# Mutating an antibody Fv against an N-acetyltransferase

The target was an N-acetyltransferase from Micrococcales, possibly a single domain of the protein: MSTDTTGVQISNHAAESRYVATLDGHPVGTAAYERSDGSITFTHTVVDPGVEGHGVGSTLIRYALDDAREQHLAVVPQCEFVAALIEDHPEYKALTA

The starting design was an antibody Fv, with its heavy and light chains each numbered sequentially: VH: QVQLKQSGAELMKPGASVKISCKATGYTFTDSAIEWVKQRPGHGLEWIGEIWLPLGFTNYNEKFKGKATLTADTSSNTAYMQLSSLTSEDSAVYYCARLRLKLKKDKLKIEMDFWGQGTSVTVSS VL: DIQLTQSPASLSASVGETVTITCRASGNIKSYLAWYQQKQGKSPQLLVYNANTLMDGVPSRFSGSGSGTQYSLKINSLQPEDFGNYYCQHFYHSSYTFGGGTKLELK

The predicted pose of the binder on its target:
């Protein structure tokens, strides 16, 4: 679990195939994924409109990408938000095939 | 103006199921949560659960898991609660309410600000 | 789950008196607490959220206070329209439990 911008905490809810960002126990963002052998495809990223503009989405996705790197997974950024974040952060480019 | 209009009173037999609706107008339905609350005479208010529409979550009071099922139809701006296997303990007024959150100065503002008029469910003994 | 113990369960008071209703949480709820008024036959109405923030349109004779595990709703100069039931509710954990309620009766 990581706390970064605005005290947001992030965890992988593997049973539901999503990373979840919480603030004080409230879910405020999700990054849904599909797992294949050796890879993870990020399909949708949603941030609650009440917390937009506070870096929740980028914090959530960076956590998820760091976690995928730790697991040695190839990343398929089907979600536009994830793809854009990778473009802005070259350290994640090596994760994409 | 925000309104939550609930479906009308229900008279039910034990063992049946009932589905209560909560139609939202006056705001963007998918930007908030819908909470459900039970009130029996003499028992105060009990939180049943929520459907959190921005993220697609449902969250239930453990006491109501298996009893209540929360759904929504975003095309009609309507939330639903189904109660199954009805008993006399389920006789109550049921409310829906809107919950919004907003991040301000590193703290969440959490407002359960608009409530429906309530739906009376009576389960015959 | 965090439980809320609300006291007193009932209270009789005269117009013009000041009354205080308390809500004690079984764990720290970080001021994520709301107060509601419910008049007979009506839906609850939100009075206070985040422990001490008054909703627009709520008379200034109402005030909320507290932090951690101890919270209060104070009604100064009680008016006839203030009778009814009062509930606290928390929002810190995923289960948003209510206090048991306080019935406020005017003498």
């Amino acid at each position: 679990m990581s706390t970064d911008t605005t005290g947001v905490q992030i965890s992988n809810h593997a049973a539901e195939s999503r990373y979840v960002a919480t603030l004080d126990g409230h879910p405020v963002g999700t990054a849904a994924y599909e797992r294949s052998d050796g890879s993870i495809t990020f399909t949708h990223t949603v941030v609650d409109p009440g917390v937009e503009g506070h870096g929740v989405g980028s914090t959530l996705i960076r956590y998820a990408l760091d976690d995928a790197r730790e697991q040695h997974l190839a990343v398929v950024p089907q979600c536009e938000f994830v793809a854009a974040l990778i473009e802005d952060h070259p350290e994640y480019k090596a994760l994409t095939a | 103006q925000v309104q939550l209009k609930q479906s009308g009173a229900e008279l039910m037999k034990p063992g049946a199921s009932v589905k209560i609706s909560c139609k939202a107008t006056g705001y963007t339905f998918t930007d908030s949560a819908i909470e459900w609350v039970k009130q029996r005479p003499g028992h105060g208010l009990e939180w049943i659960g929520e459907i959190w529409l921005p993220l697609g979550f449902t969250n239930y009071n453990e006491k109501f898991k298996g009893k209540a099922t929360l759904t929504a139809d975003t095309s009609s701006n309507t939330a639903y609660m189904q109660l199954s296997s009805l008993t006399s303990e389920d006789s109550a007024v049921y409310y829906c309410a809107r919950l919004r959150l907003k991040l301000k100065k590193d703290k969440l503002k959490i407002e359960m600000d608009f409530w429906g008029q309530g739906t009376s469910v009576t389960v015959s003994s | 789950d965090i439980q809320l113990t609300q006291s007193p369960a009932s209270l009789s008071a005269s117009v013009g008196e000041t009354v205080t209703i308390t809500c004690r949480a079984s764990g720290n709820i970080k001021s994520y607490l709301a107060w509601y008024q419910q008049k007979q036959g009506k839906s609850p109405q939100l009075l206070v959220y985040n422990a001490n923030t008054l909703m627009d349109g709520v008379p200034s004779r109402f005030s909320g206070s507290g932090s951690g595990t101890q919270y209060s709703l104070k009604i100064n100069s009680l008016q006839p329209e203030d009778f009814g039931n009062y509930y606290c509710q928390h929002f810190y954990h995923s289960s948003y439990t209510f206090g048991g309620g306080t019935k406020l009766e005017l003498k």

All structures here were generated by a model, and every effect on binding was predicted from them rather than measured.

## 1. Glutamate in place of heavy Gly56

The first variant put glutamate in place of heavy Gly56, in CDR-H2, and predicted affinity stayed about the same. The glycine had made no steady contact, and the glutamate only grazed target Arg18. Opposite charges can pair, but no salt bridge formed here. A new backbone hydrogen bond between light His93 and target Asp24 brought no evident benefit either. The starting design was retained.

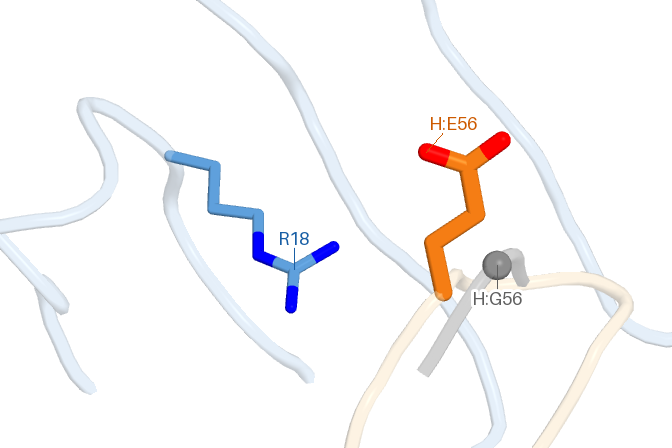
Glutamate in place of heavy Gly56 near target Arg18, with the old side chain in gray, the new one in orange and the target in blue, as in all the close-ups. Only one of the repeated predictions is pictured each time, with dashes for its possible hydrogen bonds; some don't hold up in repeat predictions, and the text doesn't count them.

## 2. Isoleucine in place of heavy Thr58

With isoleucine in place of heavy Thr58, the Fv was predicted to bind more tightly. Neither residue at this CDR-H2 position touched the target consistently, so the contacts did not explain the gain. An indirect effect on the loop was one possibility. This variant became the best design so far.

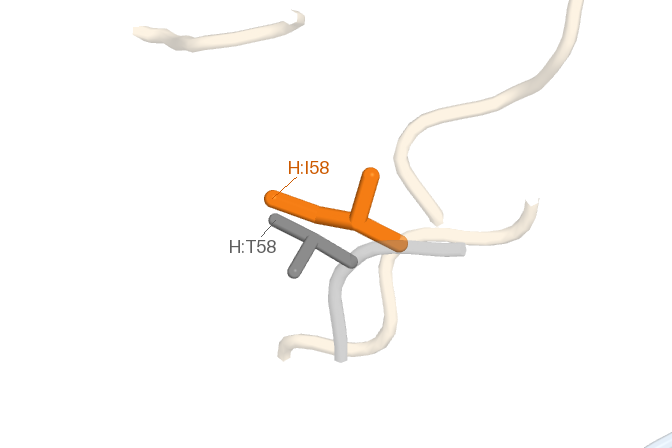
Isoleucine in place of heavy Thr58, with no target residue near enough to be drawn.

## 3. Mutations at heavy 31 and 57 and light 32 and 91

This variant combined threonine in place of heavy Asp31, arginine in place of heavy Phe57, histidine in place of light Tyr32 and glycine in place of light Phe91. It was far less likely to bind, by the model, which could not place it on the target with confidence.

All the original residues had been at the interface. Heavy Asp31 had rested against target Pro49, and heavy Phe57 against target Arg18, Val20, Pro27 and Thr30. Light Tyr32 had hydrogen-bonded to target Asp24, and the backbone of light Phe91 to target His26. Placing one arginine beside another, or removing aromatic bulk, might have been costly, but no single mutation could be blamed. None was kept.

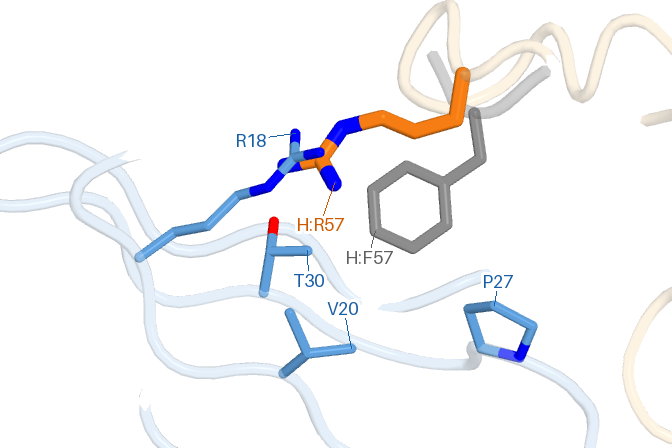
Arginine in place of heavy Phe57, laid onto the earlier design's pose beside target Arg18, Val20, Pro27 and Thr30.

## 4. Aspartate in place of heavy Leu55

Predicted affinity fell with aspartate in place of heavy Leu55. This CDR-H2 leucine had lain across target Pro27, Val28, Gly29 and Val46, a largely nonpolar patch of strand. The aspartate instead formed a salt bridge with target Arg18 and a hydrogen bond to target Thr30. Heavy Trp52 gained contact with target Pro27 and Val28, but heavy Pro54 lost target Asp48 and Pro49, and heavy Phe57 lost target Arg18.

Polar groups must shed water before they pair, and the new bonds probably did not repay the loss of a well-fitted hydrophobic side chain. The leucine stayed.

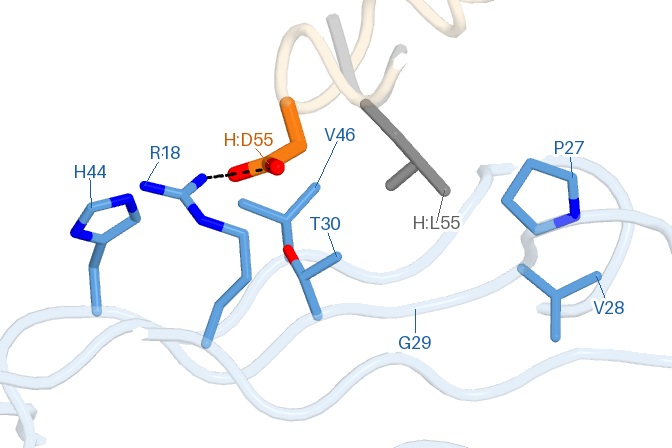
Aspartate in place of heavy Leu55, with target Arg18, Pro27 to Thr30, His44 and Val46.

## 5. Tyrosine in place of heavy Leu101

A variant with tyrosine in place of heavy Leu101, in CDR-H3, was predicted to bind more weakly. The leucine had touched only target Asp48. The tyrosine also reached target His26, Val28 and Val51 and hydrogen-bonded to the backbone of target Pro27. These added contacts did not account for the decline, although the ring may have been difficult to accommodate. The mutation was dropped.

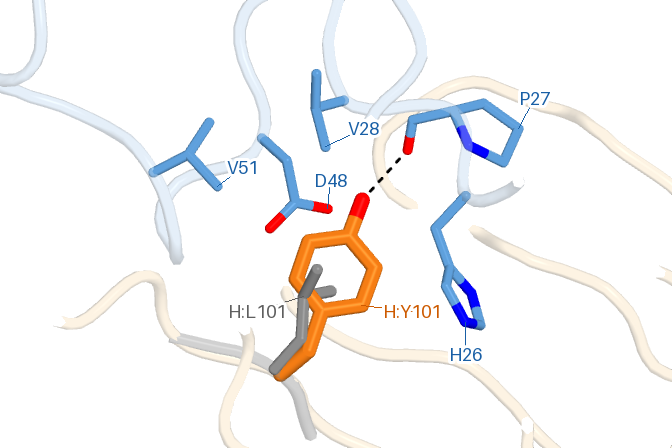
Tyrosine in place of heavy Leu101, with target His26, Pro27, Val28, Asp48 and Val51.

## 6. Tyrosine in place of heavy Trp52

Tyrosine in place of heavy Trp52, in CDR-H2, raised predicted affinity. The tryptophan had hydrogen-bonded to target Asp48. The tyrosine preserved that interaction and added a bond to the backbone of target Pro27.

A hydroxyl can both donate and accept hydrogen bonds, whereas the indole nitrogen of tryptophan only donates, and this may have helped tyrosine link the target's strand and loop. The gain came even though heavy Pro54 lost contact with target Pro49, and heavy Phe57 with target Val20. Tyr52 joined Ile58 in the heavy chain of the best design so far.

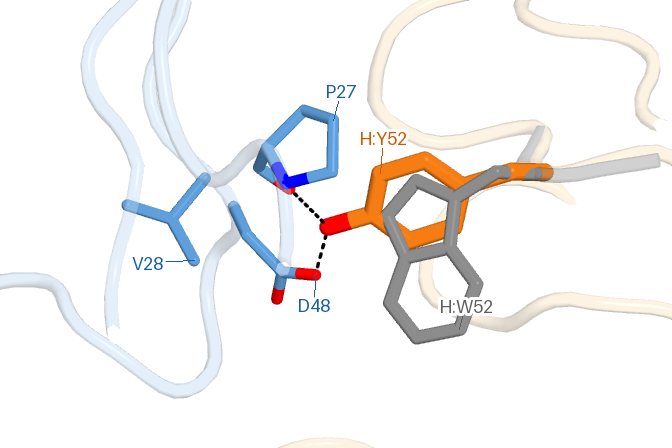
Tyrosine in place of heavy Trp52, with target Pro27, Val28 and Asp48.

## 7. Phenylalanine in place of heavy Asp31

Phenylalanine in place of heavy Asp31, in CDR-H1, made little difference to predicted binding. Both side chains leaned on target Pro49. Aromatic rings often stack well against proline, but the similar result for such different residues suggested that this contact was not selective. The aspartate was retained.

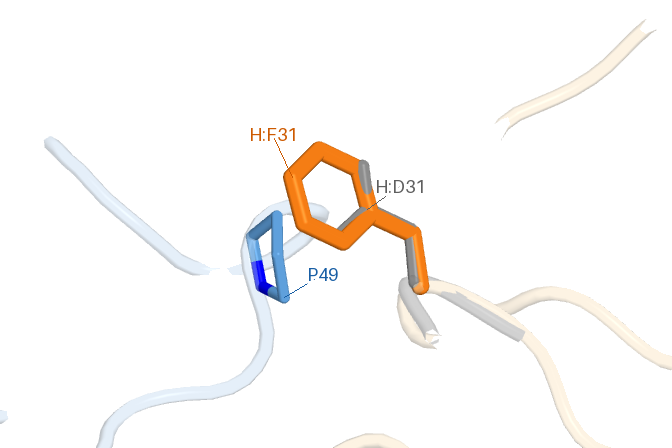
Phenylalanine in place of heavy Asp31, beside target Pro49.

## 8. Tyrosine in place of heavy Leu55

With tyrosine in place of heavy Leu55, predicted affinity fell sharply. The tyrosine covered the same patch as the leucine and extended to target Thr30 and Asp48. It hydrogen-bonded to the target backbone at Pro27, Val28, Gly29 and Asp48, while its own backbone bonded to target Arg18.

Its neighbors, however, lost interactions: heavy Tyr52 no longer bonded to target Pro27, and heavy Pro54 no longer touched target Asp48. The larger ring may have disturbed the seating of CDR-H2. Together with the aspartate variant, this suggested that the site suited a moderately sized nonpolar residue, and the leucine was kept.

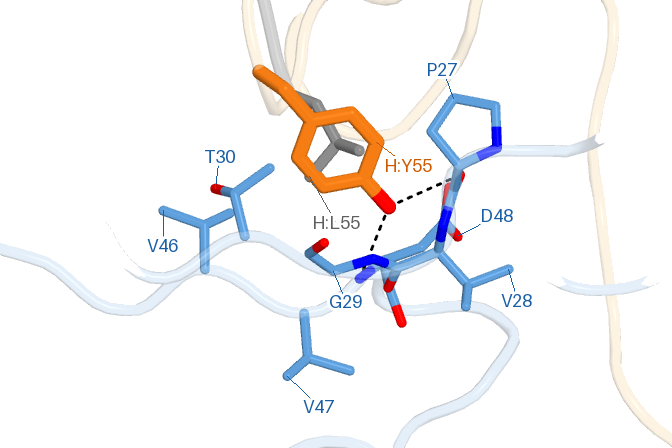
Tyrosine in place of heavy Leu55, with target Pro27 to Thr30 and Val46 to Asp48.

## 9. Asparagine in place of light Lys30

A variant carrying asparagine in place of light Lys30, in CDR-L1, was about as likely to bind, by the model, as the best design so far. The lysine had formed a salt bridge with target Asp24, which the shorter, neutral asparagine scarcely reached. Light Tyr92 also lost its contact with that aspartate. The bridge apparently contributed little, as is common for charge pairs exposed to water. The mutation was not carried forward.

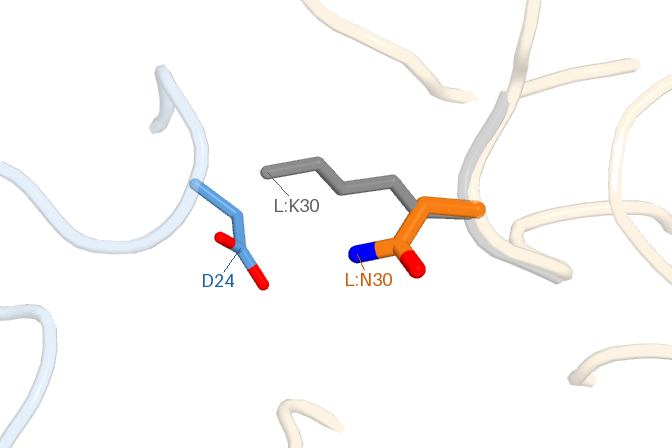
Asparagine in place of light Lys30, near target Asp24.

## 10. Phenylalanine in place of heavy Tyr52

The Fv was predicted to bind more weakly with phenylalanine in place of heavy Tyr52. This mutation removed only the hydroxyl. The hydrogen bonds to target Asp48 and the target Pro27 backbone disappeared, and the ring merely brushed those residues. Heavy Phe57 regained contact with target Val20 without making up the difference. The comparison supported a role for the hydroxyl itself, and the tyrosine remained.

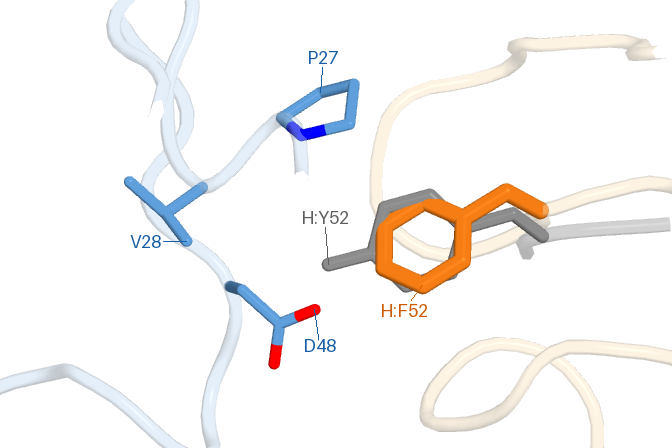
Phenylalanine in place of heavy Tyr52, with target Pro27, Val28 and Asp48.

## 11. Mutations at heavy 102, 109 and 110 and light 93

The next variant had arginine in place of heavy Lys102, leucine in place of heavy Lys109 and valine in place of heavy Ile110, all in CDR-H3, along with lysine in place of light His93 in CDR-L3. Predicted affinity rose.

The contacts changed little and did not explain why. Heavy Arg102 grazed target Gly50 as the lysine had, heavy position 109 still had no steady partner, and heavy Val110 sat against target His26 like the isoleucine before it. Light Lys93 kept a faint contact with target Asp24 and also brushed target Gly25. The credit belonged to the set, since no member was tested alone, and all four entered the best design so far.

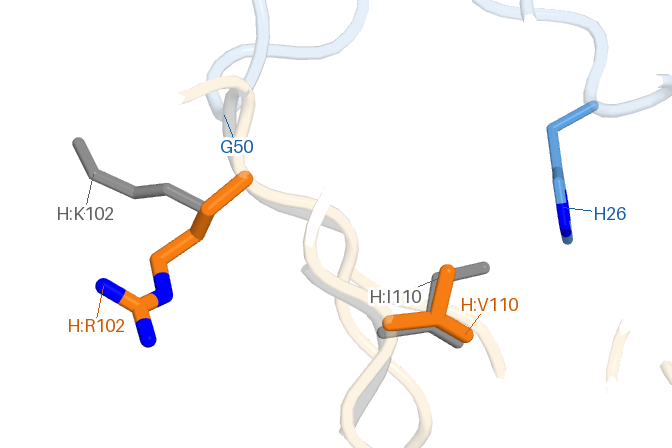
Valine in place of heavy Ile110 and arginine in place of heavy Lys102, with target His26 and Gly50.

## 12. Isoleucine in place of heavy Leu108

Isoleucine in place of heavy Leu108, in CDR-H3, made the Fv less likely to bind, by the model. The leucine had fitted against both target Leu23 and His26, but the isoleucine held only Leu23. These side chains are equal in size and similarly hydrophobic, although isoleucine branches closer to the backbone. Shape was therefore the likely cause, and the leucine was kept.

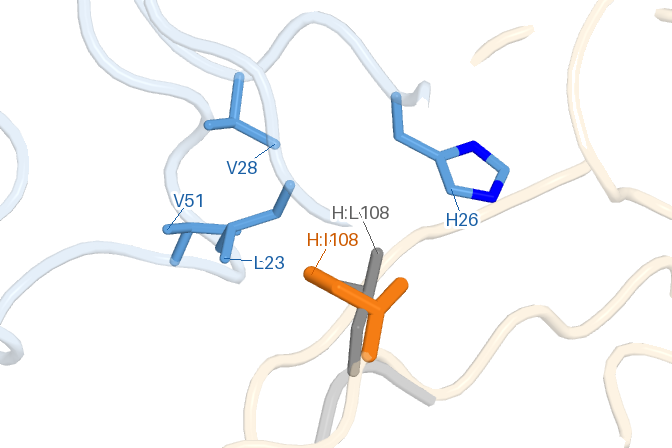
Isoleucine in place of heavy Leu108, with target Leu23, His26, Val28 and Val51.

## 13. Arginine in place of heavy Pro54

Predicted affinity was essentially unchanged by arginine in place of heavy Pro54, in CDR-H2. The proline had rested on target Asp48. The long arginine lay along target Val46 and Pro49, hydrogen-bonded to the target Val47 backbone and formed a salt bridge with target Glu52. The backbones of heavy Leu55 and Gly56 also gained bonds to target Arg18.

In exchange, heavy Tyr52 lost its bond to target Pro27, heavy Leu55 lost contact with target Thr30, and heavy Asp106 with target Thr6. Gains and losses seemed to cancel, and the proline stayed.

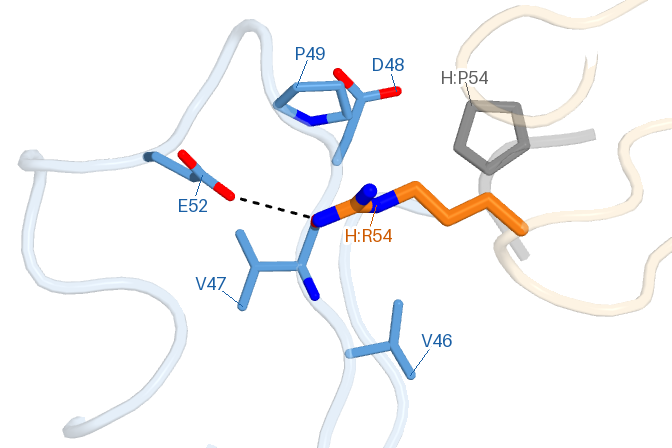
Arginine in place of heavy Pro54, with target Val46 to Pro49 and Glu52.

## 14. Asparagine in place of heavy Leu103

With asparagine in place of heavy Leu103, the Fv was predicted to bind much more weakly. This CDR-H3 leucine had nestled among target Leu23, Val51 and His54, while its backbone hydrogen-bonded to target Gly50 and His54. The asparagine kept the backbone bond to Gly50, still touched Val51 and His54, and hydrogen-bonded to His54. It lost Leu23, however, and heavy Asp106 parted from target Thr6.

Because the residues are similar in size, the likely cost was putting a polar amide into a hydrophobic recess. The mutation was discarded.

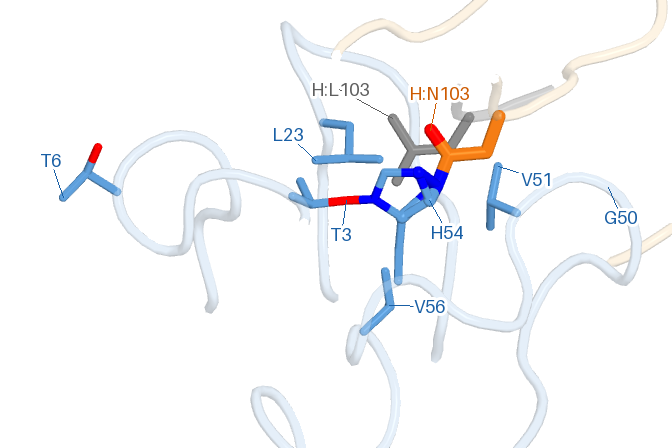
Asparagine in place of heavy Leu103, with target residues including Leu23, Gly50, Val51 and His54.

## 15. Mutations at heavy 55 and 108 and light 92 and 96

This variant carried asparagine in place of heavy Leu55, tyrosine in place of heavy Leu108, tryptophan in place of light Tyr92 and phenylalanine in place of light Tyr96. It was much less likely to bind, by the model, and no reliable bound arrangement emerged.

Heavy Leu55 had covered the patch around target Val28, and heavy Leu108 had met target Leu23 and His26. Light Tyr92 had lain against target Asp24, and light Tyr96 had hydrogen-bonded to target His26, which a phenylalanine side chain cannot do. Earlier variants made both leucine replacements plausible contributors, but the individual effects could not be separated. The whole set was rejected.

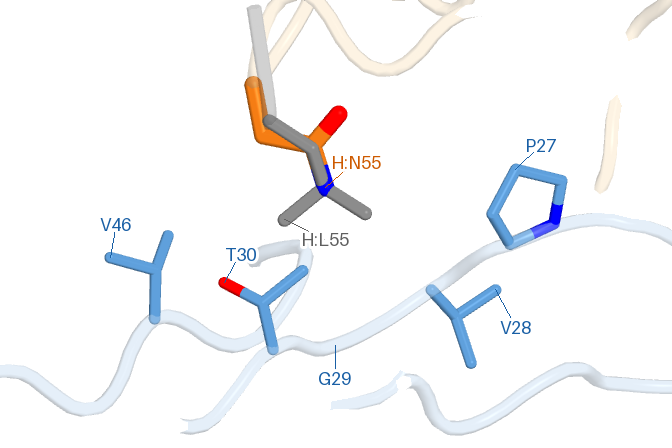
Asparagine in place of heavy Leu55, with target Pro27 to Thr30 and Val46.

## 16. Tryptophan in place of heavy Tyr52

Putting tryptophan in place of heavy Tyr52 restored the original residue, and predicted affinity fell. The hydrogen bond to target Asp48 survived, but the one to the target Pro27 backbone did not. Heavy Pro54 regained target Pro49 and heavy Phe57 regained target Val20, while heavy Asp106 lost target Thr6. This largely mirrored variant 6 and showed that the preference for tyrosine persisted alongside the later mutations. The tyrosine was retained.

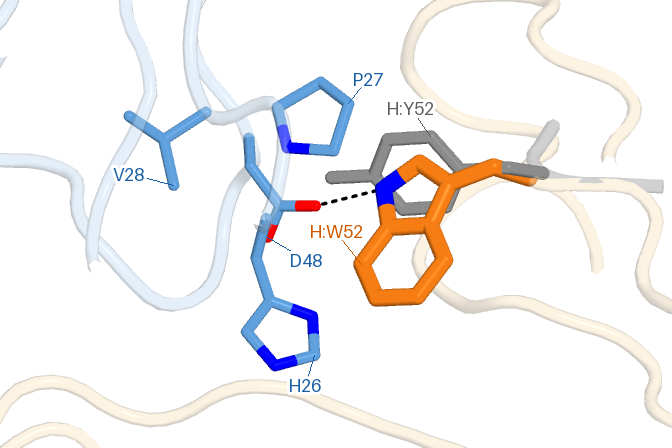
Tryptophan in place of heavy Tyr52, with target His26, Pro27, Val28 and Asp48.

## The final design

Variant 11 was the best design overall. It differed from the start at heavy Tyr52, Ile58, Arg102, Leu109 and Val110 and at light Lys93. It was predicted to bind far more tightly than the starting design, and its interface was modelled with confidence.

Its sequence was: VH: QVQLKQSGAELMKPGASVKISCKATGYTFTDSAIEWVKQRPGHGLEWIGEIYLPLGFINYNEKFKGKATLTADTSSNTAYMQLSSLTSEDSAVYYCARLRLRLKKDKLLVEMDFWGQGTSVTVSS VL: DIQLTQSPASLSASVGETVTITCRASGNIKSYLAWYQQKQGKSPQLLVYNANTLMDGVPSRFSGSGSGTQYSLKINSLQPEDFGNYYCQHFYKSSYTFGGGTKLELK

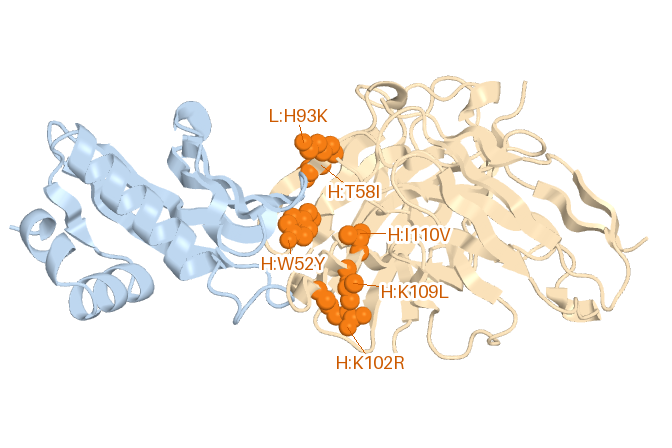
The whole final complex, with the target in pale blue, the Fv in pale orange and the side chains that differ from the start as orange spheres.

## What the predictions favored against this target

The predictions favored closely fitting nonpolar side chains at three heavy-chain positions. Leu55 covered target Pro27 to Thr30 and Val46, Leu103 sat among target Leu23, Val51 and His54, and Leu108 met target Leu23 and His26. At heavy position 52 they favored tyrosine over both tryptophan and phenylalanine, probably because its hydroxyl linked target Asp48 to the target Pro27 backbone.

Other aromatic residues completed the interface. Heavy Phe57 lay against target Arg18, Pro27 and Thr30, light Tyr32 and Tyr92 met target Asp24, and light Tyr96 and the backbone of light Phe91 bonded to target His26. These were changed only in combinations, so their individual importance remained uncertain. Heavy positions 31, 54 and 56 and light position 30 each tolerated the substitution tried. Heavy Ile58 and the combined mutations of variant 11 were favored for reasons the contacts did not reveal.

The changes to avoid, by these predictions, were polar residues at heavy 55 or 103, a bulky tyrosine at heavy 55 or 101, and isoleucine's altered branching at heavy 108. Added salt bridges and hydrogen bonds did not by themselves raise predicted affinity. The model favored a binder that kept its leucines in place and made its polar contacts without disturbing them.